# A minibinder for a Pseudomonas LytTR family protein

The site posed a problem of mixed chemistry: a binder had to cover nonpolar side chains while accommodating the acidic and basic groups beside them. The target was a LytTR family transcriptional regulator DNA-binding domain-containing protein from Pseudomonas. All structures and binding outcomes here were computed, not measured.

Target sequence: MKRTTVKALYRGKPVVWPVEQITHFQHADKYTVAHHIDGRELRLTDTIKVLADEFCRQFLLVNRGVLVARARIRQVMHAPERIEGAVYLEGVDNPLPCSRSRMPVVKDFLRCSA

Starting 94-residue minibinder: QKLKFSKKILPLSHNSFFFLFKKDGKYVLRFYNFSADADEEGDDEDDDFYYEMEFDEDDEDWIDKPIKEVEKLVKKYGLDPSILQKLKDFLESV

Predicted complex (target, then binder):
């Protein structure tokens, strides 16, 4: 059964976040960083692969190490001169990179979210 | 208001998806399958595939046809045969 929260230690204290309040997970160095809708970050020991498989109904893998809440996707764009596309999430100031091979599936998710 | 369309998307994994939508009076089924792992940057395009089919909503065997076509893909690419029942359940829920 899939969990509805992610858990981690922060400064030695347990922290528990509802998955529904996470905008995206992103690989950073040796950790996965969960990004909260309010701008907080939490380092997890879970890998992107584990999270992507566990939450494949709620989150979409858009690039290597970039897993986004599919319900928060608002726009996907690719400028012809760029190598990768960009995904814009509700509540996230900066776009996230989207691999070219995943652009069509992201566009279909956006279409079906309408 | 936007309507949530959770029944138009069947995620099988982080790499494999069915989409069903309506275009010009026909149903369109799209099947995406990627081979790259979530933690790996891969350019193994030979194993990636995309498949699309259209069918009339009035076709009496509209579920059987996509099932037979996907069965060919399952055999061709060595996919998990359990996706056939998942697809059948998904189409019947439409």
């Amino acid at each position: 059964m899939k969990r509805t929260t992610v858990k981690a230690l922060y400064r030695g204290k347990p922290v528990v976040w509802p998955v529904e309040q996470i905008t995206h997970f992103q690989h950073a160095d040796k950790y996965t960083v969960a990004h909260h809708i309010d701008g907080r970050e939490l380092r997890l020991t879970d890998t992107i692969k584990v999270l992507a498989d566990e939450f494949c109904r709620q989150f979409l893998l858009v690039n290597r190490g970039v897993l986004v809440a599919r319900a928060r996707i608002r726009q996907v764009m690719h400028a012809p001169e760029r190598i990768e596309g960009a995904v814009y999430l509700e509540g996230v100031d900066n776009p996230l990179p989207c691999s070219r091979s995943r652009m069509p599936v992201v566009k279909d998710f956006l279409r079906c979210s309408a | 208001q936007k309507l949530k369309f959770s029944k138009k998307i069947l995620p099988l994994s982080h790499n494999s998806f069915f989409f069903l939508f309506k275009k010009d009076g026909k149903y369109v089924l799209r099947f995406y399958n990627f081979s790259a792992d979530a933690d790996e940057e891969g350019d193994d395009e030979d194993d990636d595939f995309y498949y699309e089919m259209e069918f009339d909503e009035d076709d009496e065997d509209w579920i059987d046809k996509p099932i037979k076509e996907v069965e060919k893909l399952v055999k061709k690419y060595g996919l998990d045969p359990s996706i056939l029942q998942k697809l059948k359940d998904f189409l019947e829920s439409v």

Initially, the binder's strand residues Phe17, Phe19 and Tyr32 covered a target patch including Leu60, Pro104, Val105 and Phe109, while its loops reached the target's charged Lys49, Asp53, Arg64 and Arg102. Each variant was built on the best design so far, and only improvements were carried forward.

## 1. S6E, R30Q, E40Q

The S6E/R30Q/E40Q variant was predicted to be a far weaker binder than the starting design. Binder Arg30, on strand 3, had formed a salt bridge with target Asp108, which neutral glutamine cannot reproduce. Binder Ser6 had lacked a steady partner, and Glu40 had only grazed target Arg64. The bridge was the likeliest loss, although the variant could not be placed reliably.

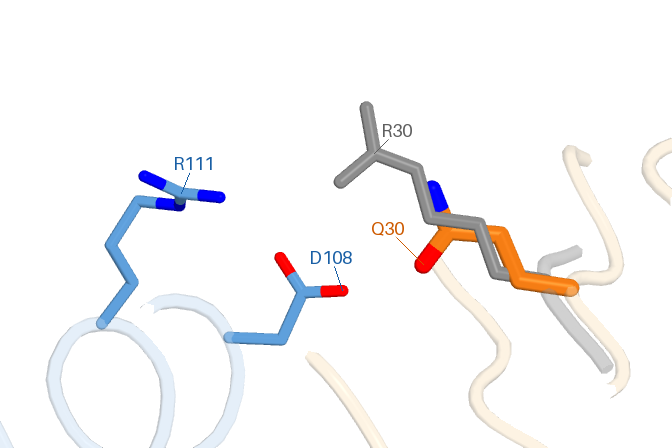
R30Q, with the old side chain gray, the new one orange, and target Asp108 and Arg111 blue. The close-ups each come from a single predicted structure, whose polar contacts are dashed; a bond that most other predictions lack is treated as absent in the text.

## 2. F17W, F34A, E40L

Against the target, the F17W/F34A/E40L variant was predicted to perform far worse than the start. Binder Phe17 had rested against target Leu60, Val105 and Phe109, and loop residue Phe34 against Ser101, Arg102 and Val105. No dependable complex emerged; tryptophan may have crowded the first patch while alanine uncovered the second.

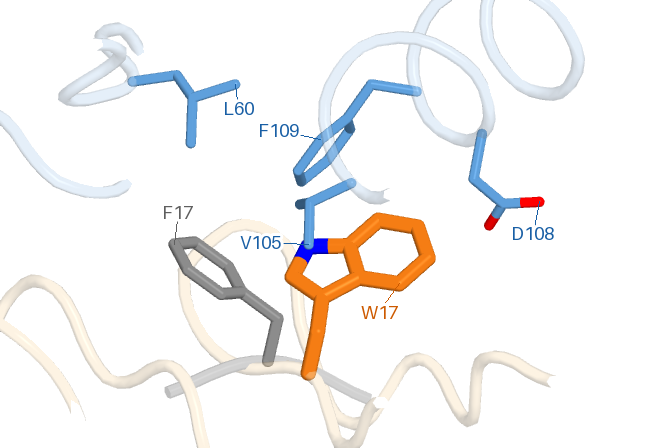
F17W with target Leu60, Val105, Asp108 and Phe109.

## 3. K2N, F5Y

Upon K2N and F5Y, the complex was expected to form about as readily as before. Binder Lys2 had brushed the target's C-terminus, and Phe5, on strand 1, had contacted target Cys112. Neither replacement held a steady contact, suggesting that those interactions were dispensable. The starting design stayed.

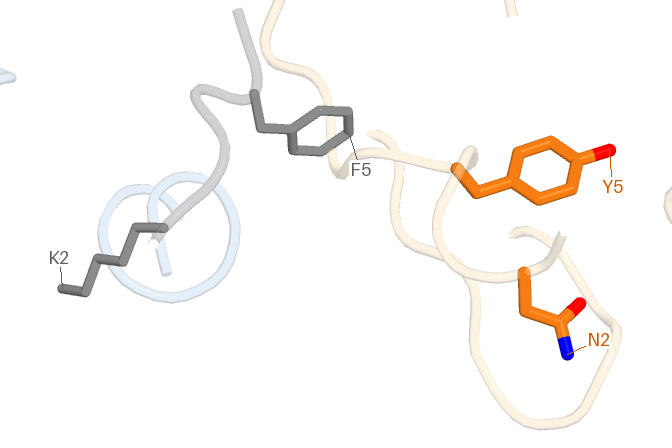
F5Y and K2N, with the old binder laid onto the new pose.

## 4. N15F, F19V, R30E

The N15F/F19V/R30E variant was computed to be a much weaker binder than the start. Binder Asn15 had hydrogen-bonded to target Arg102, and Phe19 had covered target Val105, Asp108, Phe109 and Cys112. The new arrangement was uncertain, but phenylalanine lacks asparagine's polar group, valine has less reach, and Glu30 could repel target Asp108.

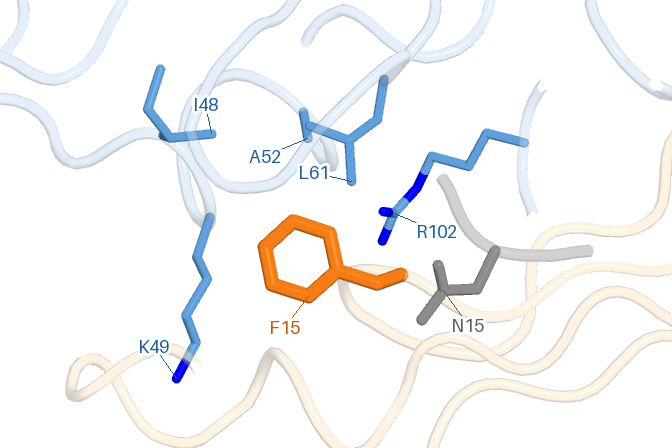
N15F with target Ile48, Lys49, Ala52, Leu61 and Arg102.

## 5. H14F, R30Y

The H14F/R30Y variant performed worse than the start in the predictions. Binder loop residue His14 had lain against target Ala52 and hydrogen-bonded to Asp53. Phenylalanine cannot make that bond, nor tyrosine the salt bridge to target Asp108. Either loss could have mattered, and the binding geometry remained unresolved.

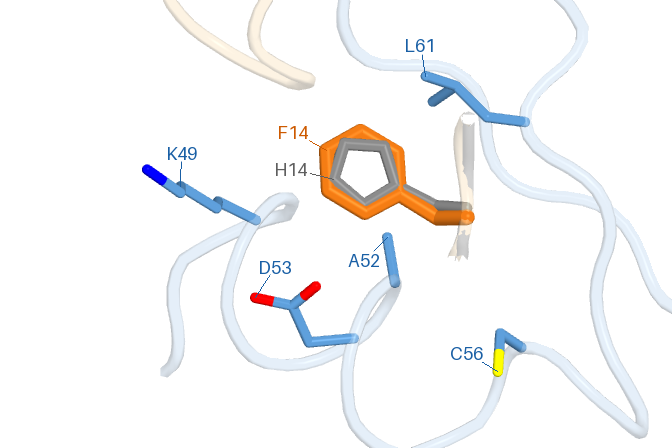
H14F with target Lys49, Ala52, Asp53, Cys56 and Leu61.

## 6. K8Y, L10G, H14S

Upon K8Y, L10G and H14S, the complex was predicted to form more readily. On binder strand 1, Lys8 had lacked a steady partner, whereas Tyr8 lay against target Arg70, Phe109 and Cys112. Binder Ser14 kept the target Ala52 contact and Asp53 hydrogen bond, though not the backbone bond to Arg102, and position 10 remained unengaged. Binder Ser6 gained target Cys112, while Ile9 left Phe109.

The new ring plausibly helped by extending coverage of the nonpolar patch, but its effect was not isolated. All three changes were carried forward.

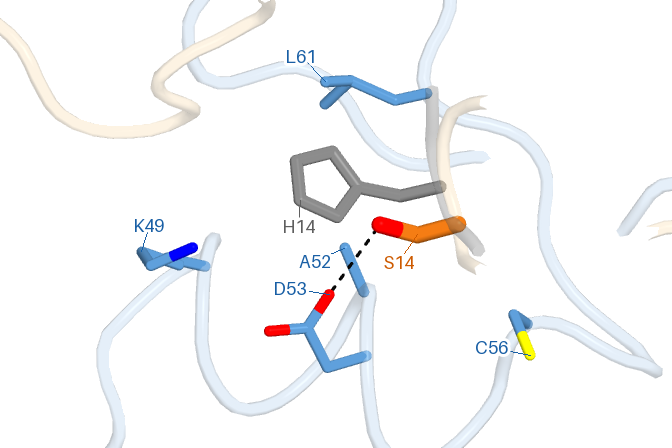
H14S with target Lys49, Ala52, Asp53, Cys56 and Leu61.

## 7. N15D, Y32F, A38E

The N15D/Y32F/A38E variant was modelled as a far weaker binder than variant 6. Binder Tyr32 had hydrogen-bonded to target Asp108 and the Pro104 backbone, and phenylalanine lacks the necessary hydroxyl. A38E put charge in a loop that had contacted target Ile48, Lys49 and Leu61. Both were plausible costs, as was altering Asn15, but no reliable structure distinguished them.

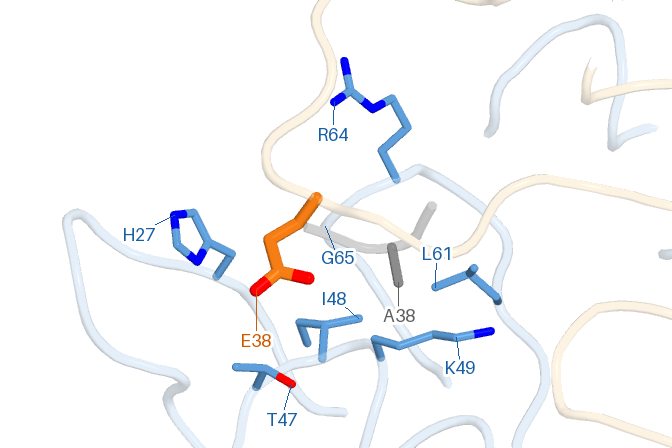
A38E with target Ile48, Lys49, Leu61, Arg64 and Gly65.

## 8. I9T, P11G, L12G

Against the target, the I9T/P11G/L12G variant was predicted to perform worse than variant 6. These strand and loop positions had made little direct contact, yet the binder shifted. Its Ser6, Tyr8 and Ser14 lost target Cys112, Phe109 and Ala52, respectively, while its Asp37 gained Lys49. The segment may have helped position its neighbours.

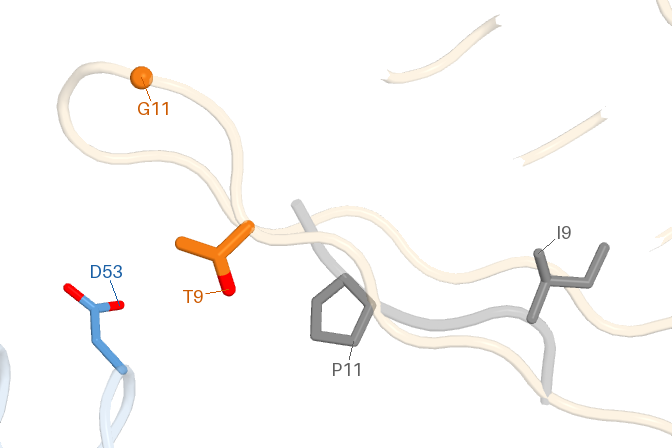
I9T and P11G with target Asp53, the old binder laid onto the new pose.

## 9. F21I, R30A, E40K

Upon F21I, R30A and E40K, the modelled complex formed far less readily. Binder Phe21, on strand 2, had leaned on target Asp108 and Arg111, and Glu40 had made a backbone hydrogen bond to target Arg64. Placement became uncertain. Losing the ring and the Arg30 bridge may have hurt, as may bringing lysine near arginine.

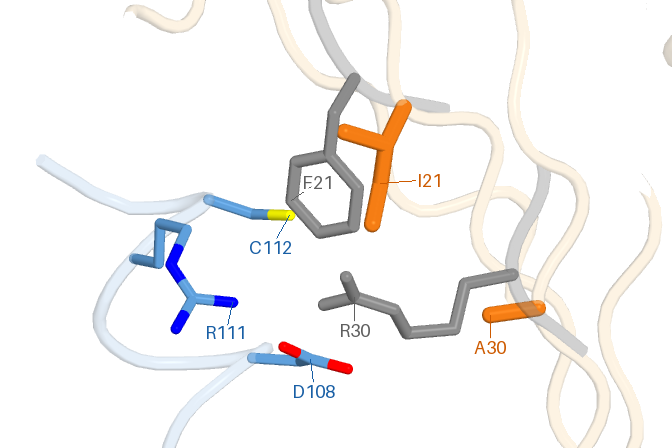
F21I and R30A with target Asp108, Arg111 and Cys112.

## 10. F19Y, E45Q, D48E

The F19Y/E45Q/D48E variant was predicted to bind much more weakly than variant 6. Tyr19 may have buried an unpaired hydroxyl near target Val105 and Phe109. Alternatively, lengthening binder Asp48, on strand 4, may have disrupted its hydrogen bond to target Ser101; Glu45 had been marginal. No trustworthy geometry settled the question.

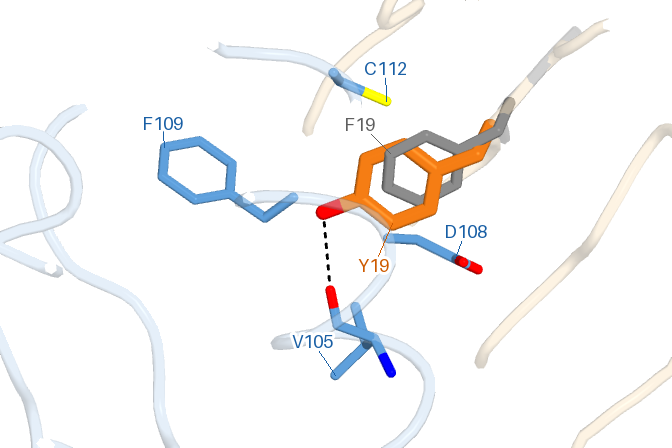
F19Y with target Val105, Asp108, Phe109 and Cys112.

## 11. R30P, F34D, E40A

The R30P/F34D/E40A variant was computed to perform far worse than variant 6. Proline removed the charge facing target Asp108 and could have distorted strand 3. Aspartate was probably a poor substitute for the ring covering target Val105, despite nearby Arg102. The variant had no convincing placement.

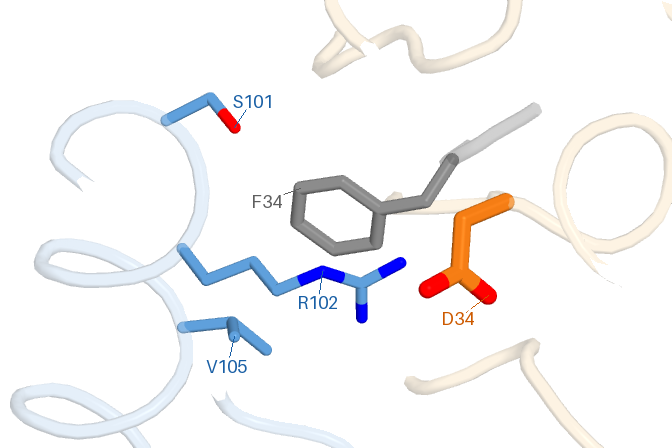
F34D with target Ser101, Arg102 and Val105, the variant laid onto the earlier pose.

## 12. F19L, Y32W, E40Q

Upon F19L, Y32W and E40Q, the complex was expected to form much less readily. Leucine kept binder position 19 nonpolar and tryptophan kept position 32 aromatic, yet no clear binding mode emerged. Side-chain shape and the tyrosine hydroxyl may therefore have mattered around target Val105 and Asp108.

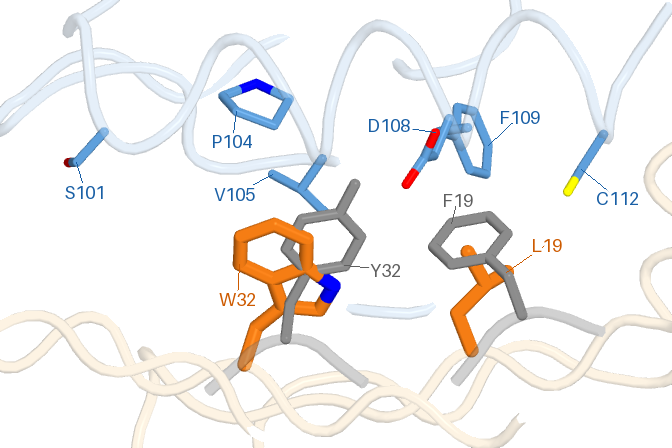
Y32W and F19L with target Pro104, Val105, Asp108 and Phe109.

## 13. S14K, F17W, Y32G

The S14K/F17W/Y32G variant was a far weaker predicted binder than variant 6. Glycine removed the side chain that had covered target Pro104 and Val105, and Trp17 again added bulk. Lys14 might have paired with target Asp53, but the structure was too uncertain to tell.

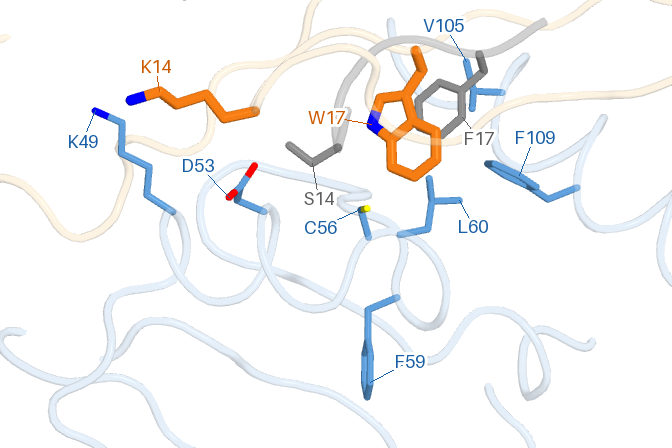
F17W and S14K with target Asp53, Leu60, Val105 and Phe109.

## 14. Y8T, F34L, A38E

Against the target, the Y8T/F34L/A38E variant was predicted to perform worse than variant 6. Binder Thr8 only skimmed target Phe109 and Cys112, and Leu34 kept Arg102 but lost Val105. Binder Glu38 gave up target Ile48, Lys49, Leu61 and a backbone hydrogen bond with Gly65, merely grazing Arg64. Thinner nonpolar coverage was a likely cause.

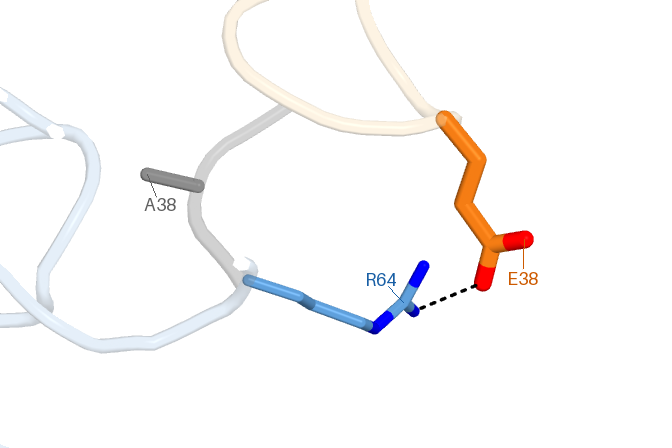
A38E with target Arg64, the old binder laid onto the new pose.

## 15. L12G, A38L, S82K

Upon L12G, A38L and S82K, the computed complex formed more readily. Binder Leu38 retained target Leu61, a suitable nonpolar partner, but lost alanine's other contacts, and binder Ser14 left target Ala52. Loop position 12 and helix position 82 had no steady contact before or after. The contacts did not explain the gain. This became the best design so far.

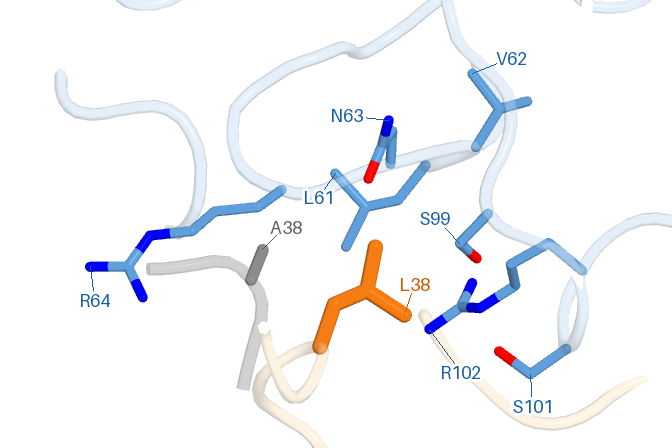
A38L with target Leu61, Arg64 and Arg102, the old binder laid onto the new pose.

## 16. P11G, K22Q

The P11G/K22Q variant was predicted to be a stronger binder than variant 15. Gly11 lost proline's faint contact with target Cys56, and position 22, on strand 2, remained unengaged. Binder Tyr8 lost target Cys112, and Asn15 its hydrogen bond to Arg102. These losses did not account for the improvement, though a freer loop might have. Both changes were kept.

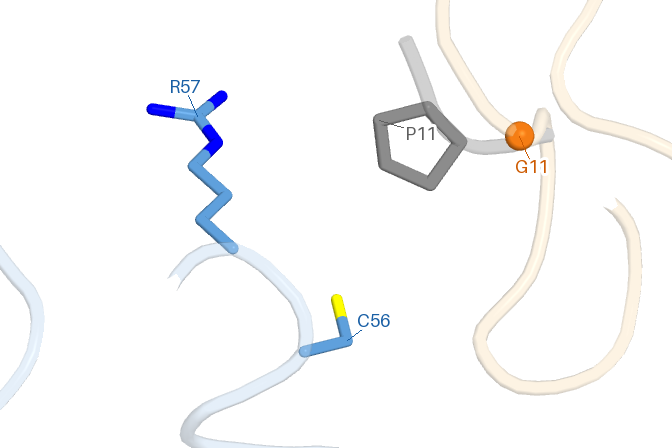
P11G with target Cys56 and Arg57.

## What the target wants from a binder

Variant 16 was the overall best, with far better predicted binding than the start and a confidently modelled interface. It carried K8Y, L10G, P11G, L12G, H14S, K22Q, A38L and S82K.

Final sequence: QKLKFSKYIGGGSSNSFFFLFQKDGKYVLRFYNFSADLDEEGDDEDDDFYYEMEFDEDDEDWIDKPIKEVEKLVKKYGLDPKILQKLKDFLESV

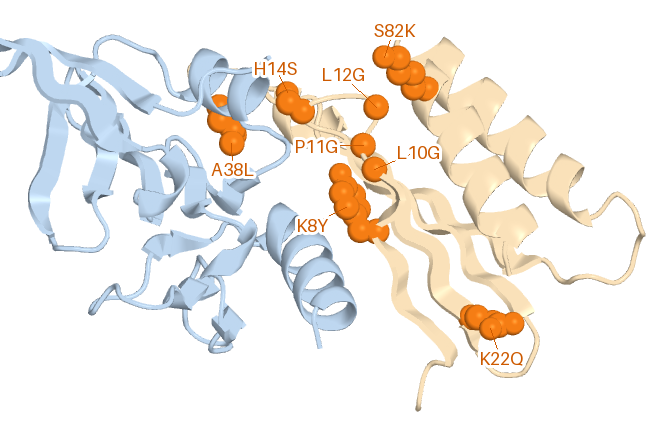
The final complex, target pale blue and binder pale orange, with side chains differing from the start as orange spheres.

Because changes always came in groups, preferences at single positions remained inferences. The predictions favored aromatic cover over the target helix bearing Val105 and Phe109: phenylalanine at binder positions 17, 19, 21 and 34, and tyrosine at 8 and 32. Around it, they favored matched polar partners, with binder Arg30 and Tyr32 meeting target Asp108, Ser14 meeting Asp53, Asp48 meeting Ser101, and Glu40 making a backbone bond to Arg64. Binder position 38 suited alanine or leucine beside target Leu61.

Glycines at binder positions 10 to 12 were accommodated with Ile9 retained, pointing to I9T or the different background in variant 8. The predictions disfavored every variant that replaced binder Arg30, put glutamate at 38, or altered the rings at 17, 19, 32 or 34, even conservatively.